The target is a DUF5678 domain-containing protein from Methanococcus maripaludis.

Target sequence: MPQGTLFNLKMGYNVVNGIKKPRLQLPRTYDSWIGEYVYISSVNGNIVLSISKLNESDVKRKISYFSNAKVKRPVIVIPDEYSSWVECPILVRIYNCGLIVVAKSE

Starting nanobody, numbered sequentially along the chain: EVQLVESGGGLVQPGGSLRLSCAASGRFASLFPMGWYRQAPGKGRELVAGISSDGGRTGYADSVKGRFTISRDNAKNTLYLQMNSLRPEDTAVYYCAFNISVTDSVYDLDYAYWGQGTLVTVSS

In silico complex, binder last:
């Protein structure tokens, strides 16, 4: 039995100097996670975000939100190595213990 | 960090039995599938057995079906492989493997984390 909640989402982005940079937006139901930190790993080509470090080279990111948004949604800056994922359909499984697993749908 | 430590390997006669154990560190291990792989000298690593996160689903290589049993104890974060009716061709280094994925498949061939292995030698 899967223990996390599965979402069908799209990899978001922010535009920086004309280039779309990948951003993961979570459903608003996780807005209480804004301000927390996660470590980001690449695991079998998937993106894994965790409150605990999984690999020595993991990048630490703060869960934030877009400052001009009327409704806060959690936003996580995704490393540029995933720029090809921008606007791609993704599967996101979120575990309330502080683990997020992201895979491309196709 | 995720660490996997195998134990229980050794020398055993054909027809004998061994029980392998794998201690997994980290609170997330119980959320994901685990498995046993083996590598015989001069060969690639092959899947021996896999088990779903809750232990409810298992999968085995054809060469070990009916002889090997995979199990897990999530309270102890420990994975087991009971190996019965051992044959010389089972001689290999056995690796515990841990995966993180959006699915809970026992047949995933690309496990992400590996132990250092434990040697099993089956010979008279």
């Amino acid at each position: 039995m899967p223990q996390g909640t599965l979402f069908n989402l799209k990899m978001g982005y922010n535009v920086v100097n004309g280039i779309k940079k990948p951003r993961l937006q979570l459903p608003r139901t996780y807005d209480s996670w804004i301000g927390e930190y996660v470590y980001i790993s690449s695991v079998n080509g998937n993106i894994v975000l965790s409150i605990s470090k999984l690999n020595e080279s993991d990048v630490k990111r703060k869960i934030s939100y877009f400052s001009n948004a009327k409704v806060k949604r959690p936003v996580i800056v995704i490393p540029d190595e995933y720029s090809s994922w921008v606007e791609c359909p993704i599967l996101v499984r979120i575990y309330n213990c502080g683990l997020i697993v992201v895979a491309k749908s196709e | 960090e995720v660490q996997l430590v195998e134990s229980g390997g050794g020398l055993v006669q054909p027809g004998g039995s061994l029980r392998l154990s794998c201690a997994a560190s980290g609170r997330f291990a119980s959320l994901f599938p685990m498995g046993w792989y083996r590598q015989a000298p001069g060969k690639g690593r092959e899947l021996v057995a896999g088990i779903s996160s809750d232990g409810g689903r298992t999968g085995y290589a054809d060469s070990v079906k009916g002889r090997f049993t995979i199990s897990r104890d999530n309270a102890k974060n420990t994975l087991y492989l009971q190996m019965n009716s051992l044959r010389p061709e089972d001689t290999a280094v056995y690796y515990c493997a841990f995966n993180i994925s959006v699915t809970d498949s026992v047949y995933d061939l690309d496990y992400a984390y590996w132990g250092q292995g434990t040697l099993v030698t089956v010979s008279s």

All structures and effects described here come from computational prediction, and none from measurement.

The first design carries V102I in the nanobody's CDR3, a mutation computed to be favorable. Val102 packs against target Val101 and Ala103 and makes a backbone hydrogen bond to Arg93. Isoleucine keeps these contacts and also reaches target Leu6, Leu91, Val92 and the Arg93 residue itself. Its extra methyl group probably lets it cover this largely hydrophobic stretch of strands more fully, although binder Ile100 loses contact with target Val101. V102I is carried forward.

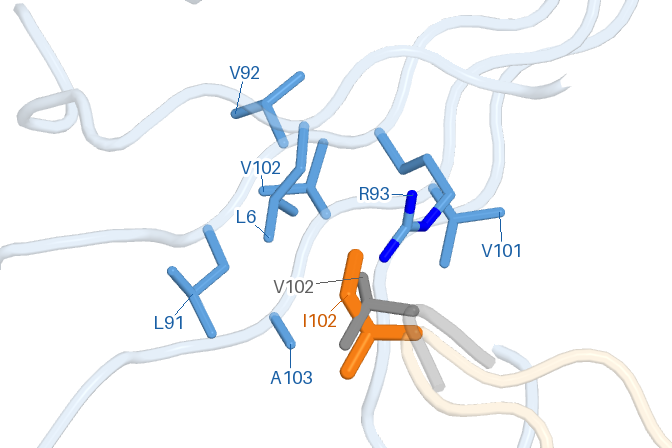
V102I near target Leu6, Leu91, Arg93 and Val101, with the old side chain in gray, the new one in orange and target residues in blue. Throughout, dashed lines are the polar contacts of just the one model drawn; the text goes by what most predictions agree on, which may be fewer bonds.

Y111L, also in CDR3, ranks far lower than the best design so far. Tyr111 only grazes target Asn44, yet with leucine in its place the complex can no longer be modelled with confidence. So light a contact does not explain the result. The ring may help support the shape of the loop.

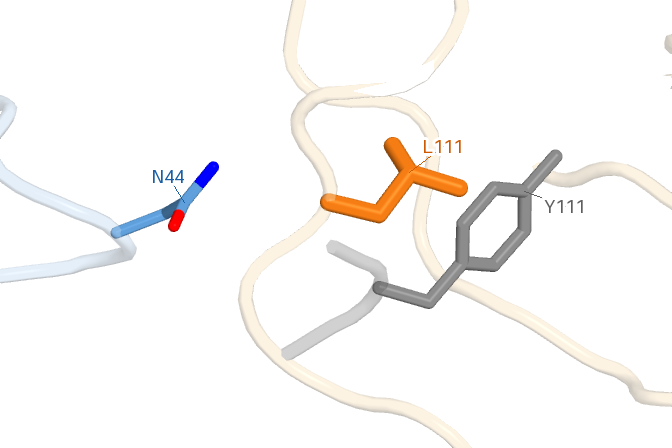
Y111L beside target Asn44.

In CDR1, F32K is computed to be strongly unfavorable. Phe32 lies against target Tyr95, Leu99 and Val101, and the lysine variant has no reliable docking arrangement. These target side chains form a nonpolar surface that suits a flat ring. Lysine would cover it less well and bring a charge that is costly to remove from water.

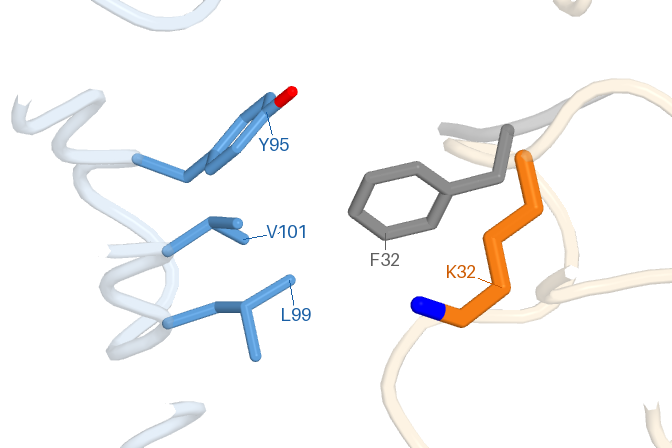
F32K laid onto the earlier design's pose, with target Tyr95, Leu99 and Val101.

Another CDR1 mutation, F28L, ranks much lower. Phe28 contacts target Ser50, Leu54, Cys97 and Leu99, whereas the leucine variant cannot be placed dependably on the target. Since leucine is also hydrophobic, the likely difference is size and shape: a short, branched side chain may not span the patch that the ring covers.

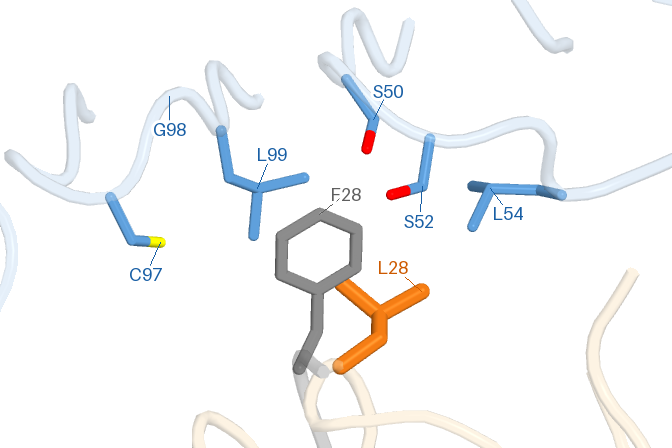
F28L among target Ser50, Leu54, Cys97 and Leu99.

The pair F28M/Y113L is also computed to be highly unfavorable. It replaces the CDR1 ring with a flexible chain and removes a CDR3 tyrosine that lightly brushes target Val43, Leu54 and Asn55. The position of the resulting nanobody is uncertain. This agrees with a need for an aromatic residue at 28, but either mutation could be responsible.

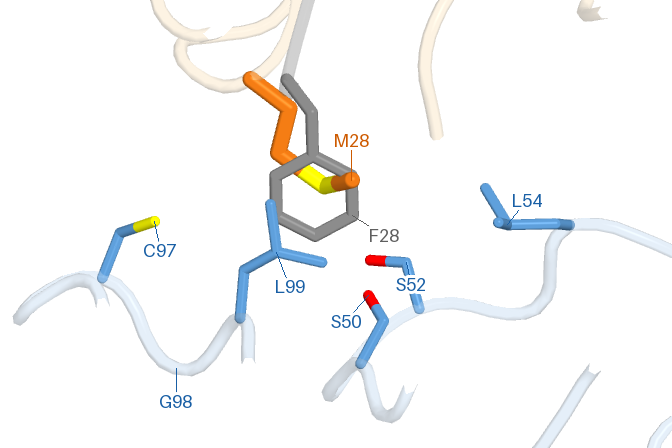
F28M with target Ser50, Leu54, Cys97 and Leu99.

With A112P in CDR3, the design ranks lower. Ala112 sits at the fringe of target Val43 and Asn44, and the proline variant yields no trustworthy pose. Little direct contact is at stake, so the cause may lie in the backbone, where proline restricts rotation and removes an amide hydrogen.

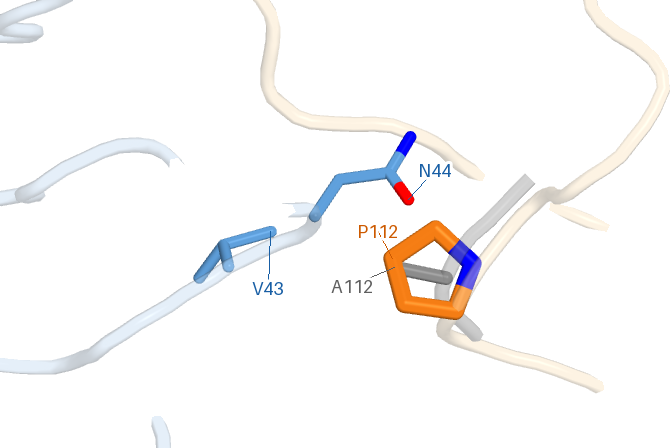
A112P next to target Val43 and Asn44.

F28Y/A29V, a double mutation in CDR1, ranks higher. Tyr28 preserves the phenylalanine's packing against target Ser50, Leu54, Cys97 and Leu99 and adds a hydrogen bond to Ser50. Binder Arg27 also gains a hydrogen bond to target Ser52. Neither alanine nor valine at 29 touches the target consistently. Tyrosine suits a hydrophobic patch with a polar edge, but Val29 could contribute by shaping the loop, so the gain belongs to the pair. Both mutations join V102I in the best design so far.

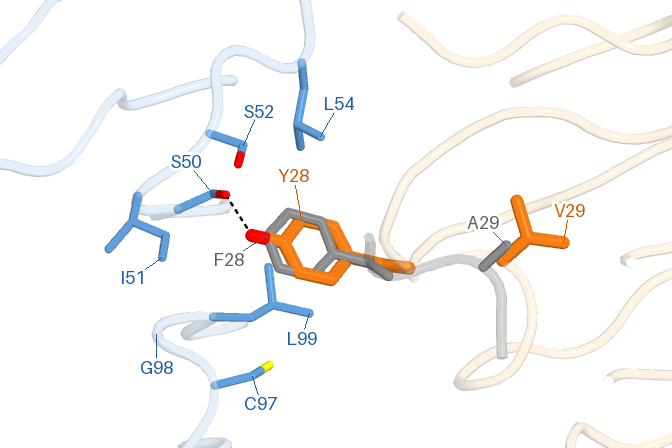
F28Y/A29V near target Ser50, Ser52, Leu54, Cys97 and Leu99.

R27S/I100V, which shortens a side chain in each of CDR1 and CDR3, is computed to be unfavorable. Ser27 keeps the arginine's hydrogen bond to target Ser52 but loses its packing on Ile51. Val100 touches target Val48, as isoleucine does, and also Val43. Meanwhile, binder Tyr28 trades its bond to Ser50 for packing and a hydrogen bond at the Ser52 backbone, and binder Tyr113 bonds to target Asn55. With gains and losses so mixed, the contacts point to no single cause.

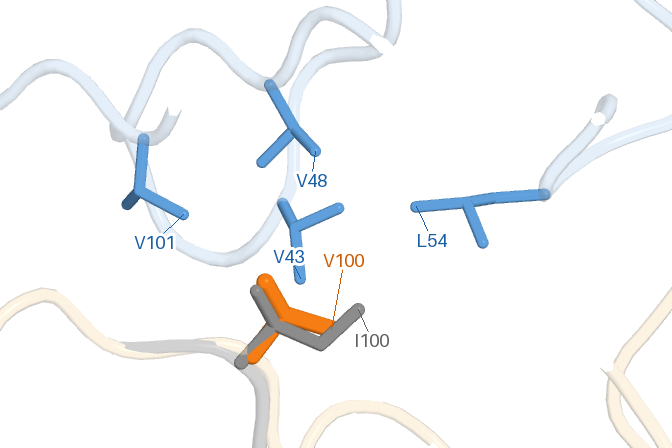
I100V with target Val43, Val48 and Leu54.

I100Y ranks far higher than the best design so far. Ile100 packs only against target Val48, while the tyrosine extends across Val43, Val48 and Leu54. The larger ring appears to fill a hydrophobic area that isoleucine leaves partly uncovered. At the nanobody's N-terminus, Glu1 also gains a backbone-to-backbone hydrogen bond with target Leu54. The mutation is kept, and the next comparisons start from V102I/F28Y/A29V/I100Y.

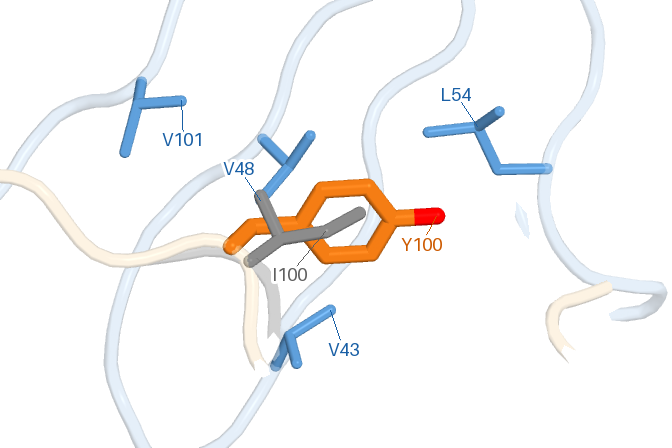
I100Y with target Val43, Val48 and Leu54.

At the same position, Y100D is computed to be very unfavorable. The ring that covers target Val43, Val48 and Leu54 gives way to a short carboxylate, and the model no longer settles on a clear complex. Aspartate probably pays twice, providing little nonpolar surface and placing a charge among side chains that cannot pair with it.

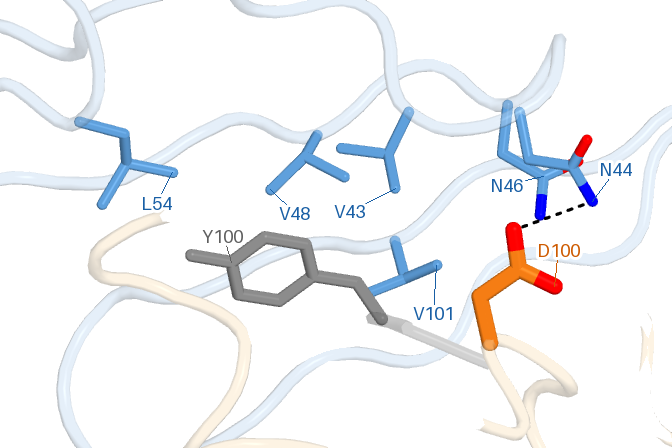
Y100D facing target Val43, Val48 and Leu54.

Y113F in CDR3 leaves the ranking essentially unchanged. Tyr113 now packs against target Val43, and phenylalanine does the same, while binder Arg27 picks up a contact with target Leu54. The hydroxyl therefore seems dispensable in this setting. With no clear gain, Tyr113 stays.

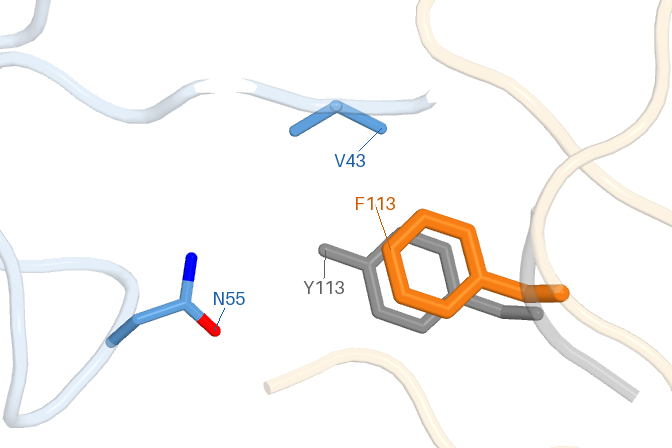
Y113F beside target Val43 and Asn55.

The CDR2 mutation D54L ranks far lower. Binder Asp54 forms a hydrogen bond with the backbone of target Met1. Leucine cannot make this side-chain bond and rests against target Gln3 instead. The new packing is apparently a poor substitute at a polar site, a reminder that the benefit of hydrophobicity depends on what a residue faces.

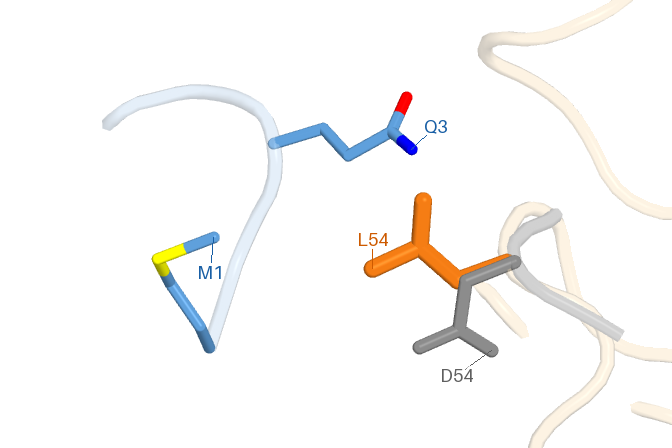
D54L near target Met1 and Gln3.

For the adjacent CDR3 mutations N99L/Y100K, the computed effect is strongly unfavorable. Asn99 makes only glancing contact with target Val43 and Asn44, whereas Tyr100 covers Val43, Val48 and Leu54. No convincing pose emerges for the variant. A charge in this nonpolar patch is a plausible cause, as with aspartate, though Leu99 may share the responsibility.

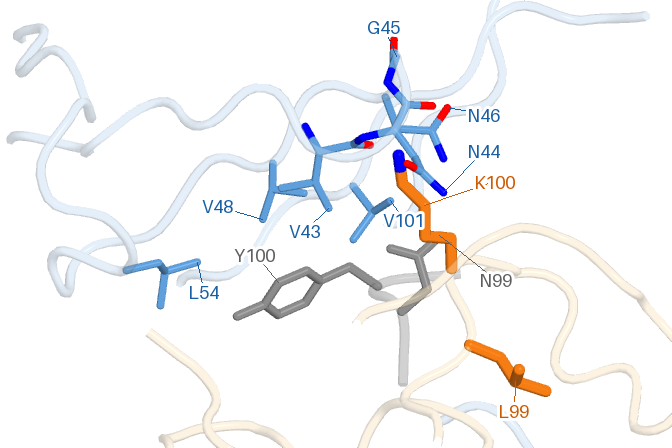
N99L/Y100K laid onto the earlier design's pose, with target Val43, Asn44, Val48 and Leu54.

D104W/A112E, again in CDR3, ranks much lower. Asp104 has no persistent target contact, and tryptophan packs against target Arg93. Glu112 retains the alanine's contact with target Asn44 and adds Val43, while binder Glu1 comes to rest on target Asn55. These added contacts do not account for the decline. Possible costs are a glutamate pressed against a valine and the loss of a negative charge in the neighborhood of Arg93.

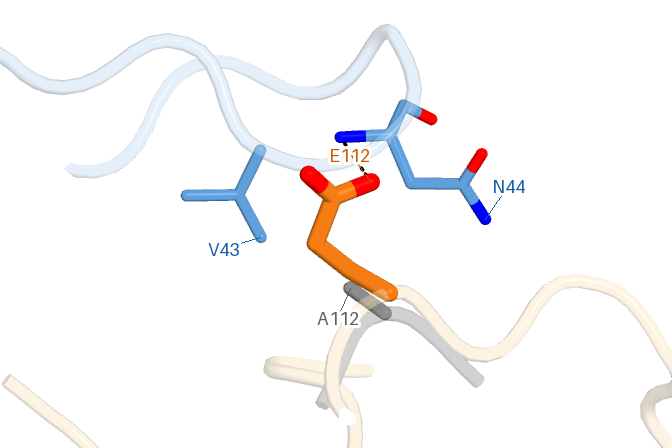
A112E beside target Val43 and Asn44.

S53H/D104R is computed to be unfavorable. Position 53 in CDR2 makes no steady contact as either serine or histidine. In CDR3, Arg104 brings a positive charge close to target Arg93, where the aspartate has no lasting interaction. Repulsion between the arginines is a reasonable inference, but the histidine's effect cannot be separated from it.

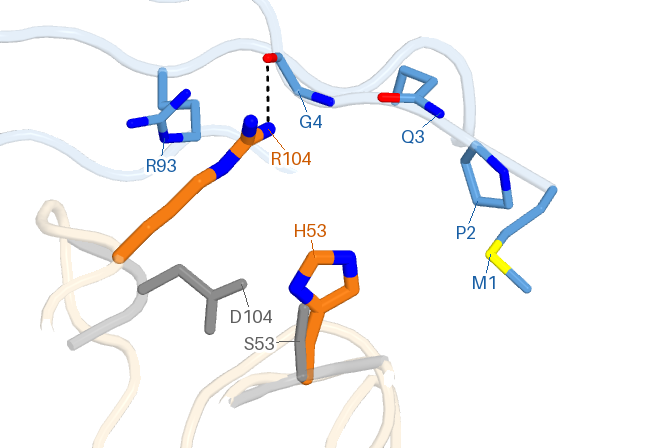
S53H/D104R with target Met1, Gln3 and Arg93.

With I102S, the design ranks far lower. Serine retains the backbone hydrogen bond to target Arg93 but gives up all of the isoleucine's packing on Leu6, Leu91, Val92, Arg93, Val101 and Ala103. A new contact between binder Glu1 and target Asn55 does not compensate. The order of isoleucine, then valine, then serine suggests that this position depends on nonpolar bulk, and that the backbone bond alone is insufficient.

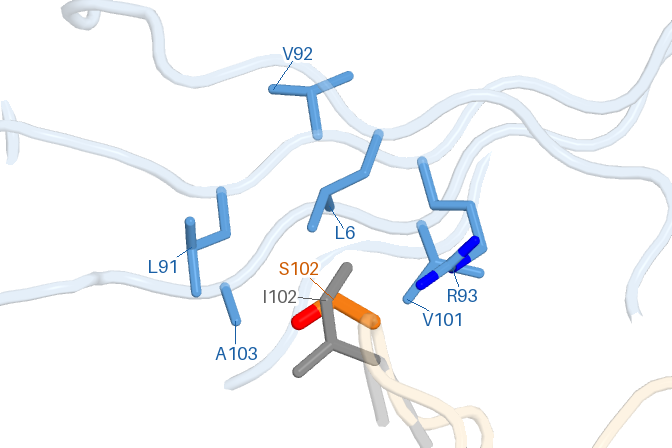
I102S among target Leu6, Leu91, Val92, Arg93, Val101 and Ala103.

Y100G is computed to be highly unfavorable. Glycine leaves no side chain to cover target Val43, Val48 and Leu54, and the docking becomes uncertain. Because no charge is introduced, burial of a charge cannot be the only way to spoil this position. Lost packing probably matters in itself, perhaps together with a more flexible CDR3.

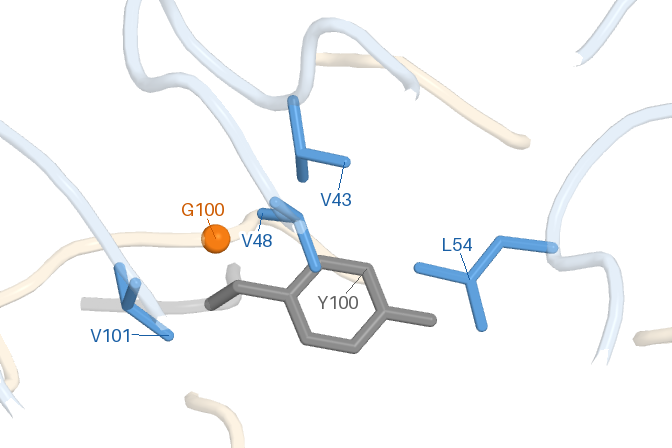
Y100G opposite target Val43, Val48 and Leu54.

Y113T ranks lower than the best design so far. Threonine makes no regular contact with the target, so the tyrosine's packing on Val43 is lost. Binder Arg27 gains a contact with target Leu54, as it does in the phenylalanine variant. Since phenylalanine is tolerated and threonine carries a cost, the useful feature appears to be the reach of the ring.

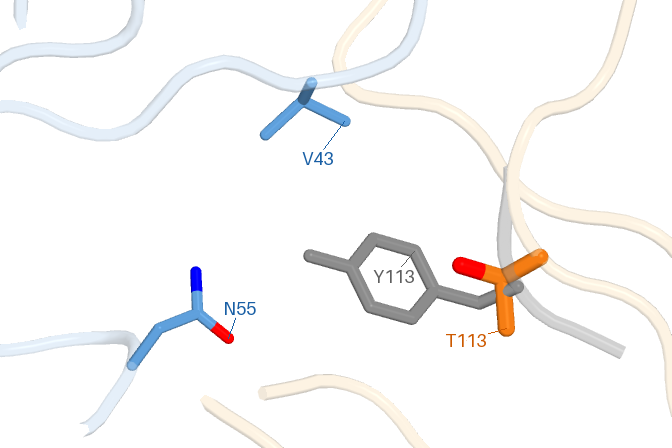
Y113T beside target Val43 and Asn55.

The CDR3 pair D110T/A112N is computed to be unfavorable. Thr110 loses the backbone hydrogen bond that Asp110 makes with target Asn44, while Asn112 packs against Asn44 as alanine does. Binder Tyr100 also loses contact with target Leu54, although binder Glu1 and Arg27 gain contacts with target Asn55 and Leu54, respectively. The pattern suggests a shift in how the loop sits, which cannot be assigned to either mutation alone.

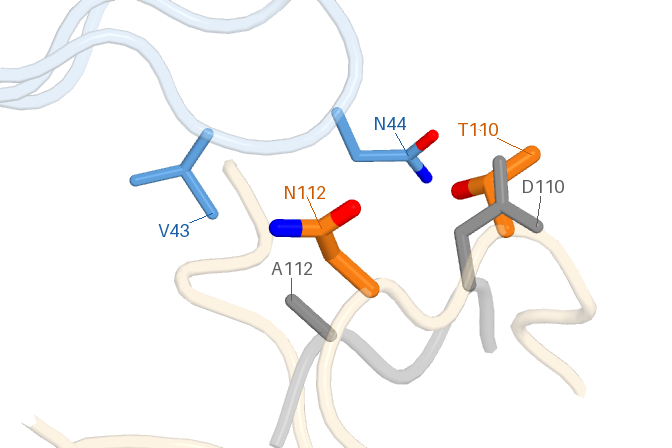
D110T/A112N near target Val43 and Asn44.

The best design overall is F28Y/A29V/I100Y/V102I. It ranks far higher than the starting nanobody, and its interface is predicted with confidence.

Final sequence: EVQLVESGGGLVQPGGSLRLSCAASGRYVSLFPMGWYRQAPGKGRELVAGISSDGGRTGYADSVKGRFTISRDNAKNTLYLQMNSLRPEDTAVYYCAFNYSITDSVYDLDYAYWGQGTLVTVSS

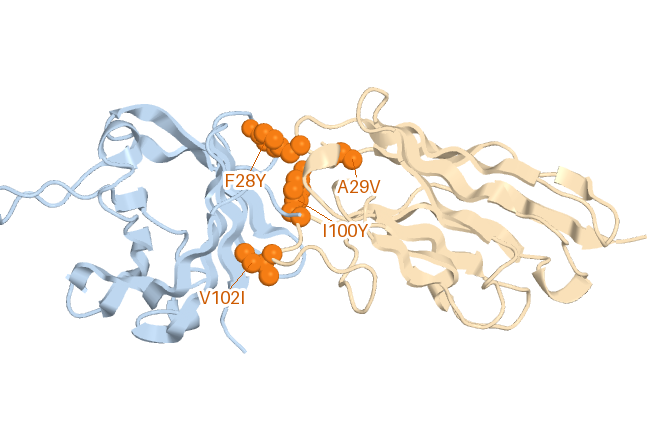
The whole final complex, with the target in pale blue, the nanobody in pale orange and the side chains that differ from the start as orange spheres.

Against this target, the predictions favor a binder that covers the exposed hydrophobic strands with side chains of the right size and shape. In CDR3, position 100 does best with tyrosine across target Val43, Val48 and Leu54. Position 102 does best with isoleucine against target Leu6, Leu91, Val92, Val101 and Ala103, with its backbone bonded to Arg93. In CDR1, the predictions favor phenylalanine at 32 against target Tyr95, Leu99 and Val101, and an aromatic ring at 28 against Leu54, Cys97 and Leu99. Tyr28, which ranks higher in combination with Val29, can also bond to target Ser50.

Around this core, the favored designs keep binder Asp54 bonded to the backbone of target Met1, Asp110 and Ala112 beside target Asn44, and Arg27 near target Ser52. They also keep a tyrosine or phenylalanine at 113 against target Val43, and tyrosine at 111 despite its minimal contact. The predictions disfavor charged or very small residues in the hydrophobic patches, leucine in place of the rings at 28 and 111 or the aspartate at 54, proline at 112 and, more tentatively, a positive charge near target Arg93.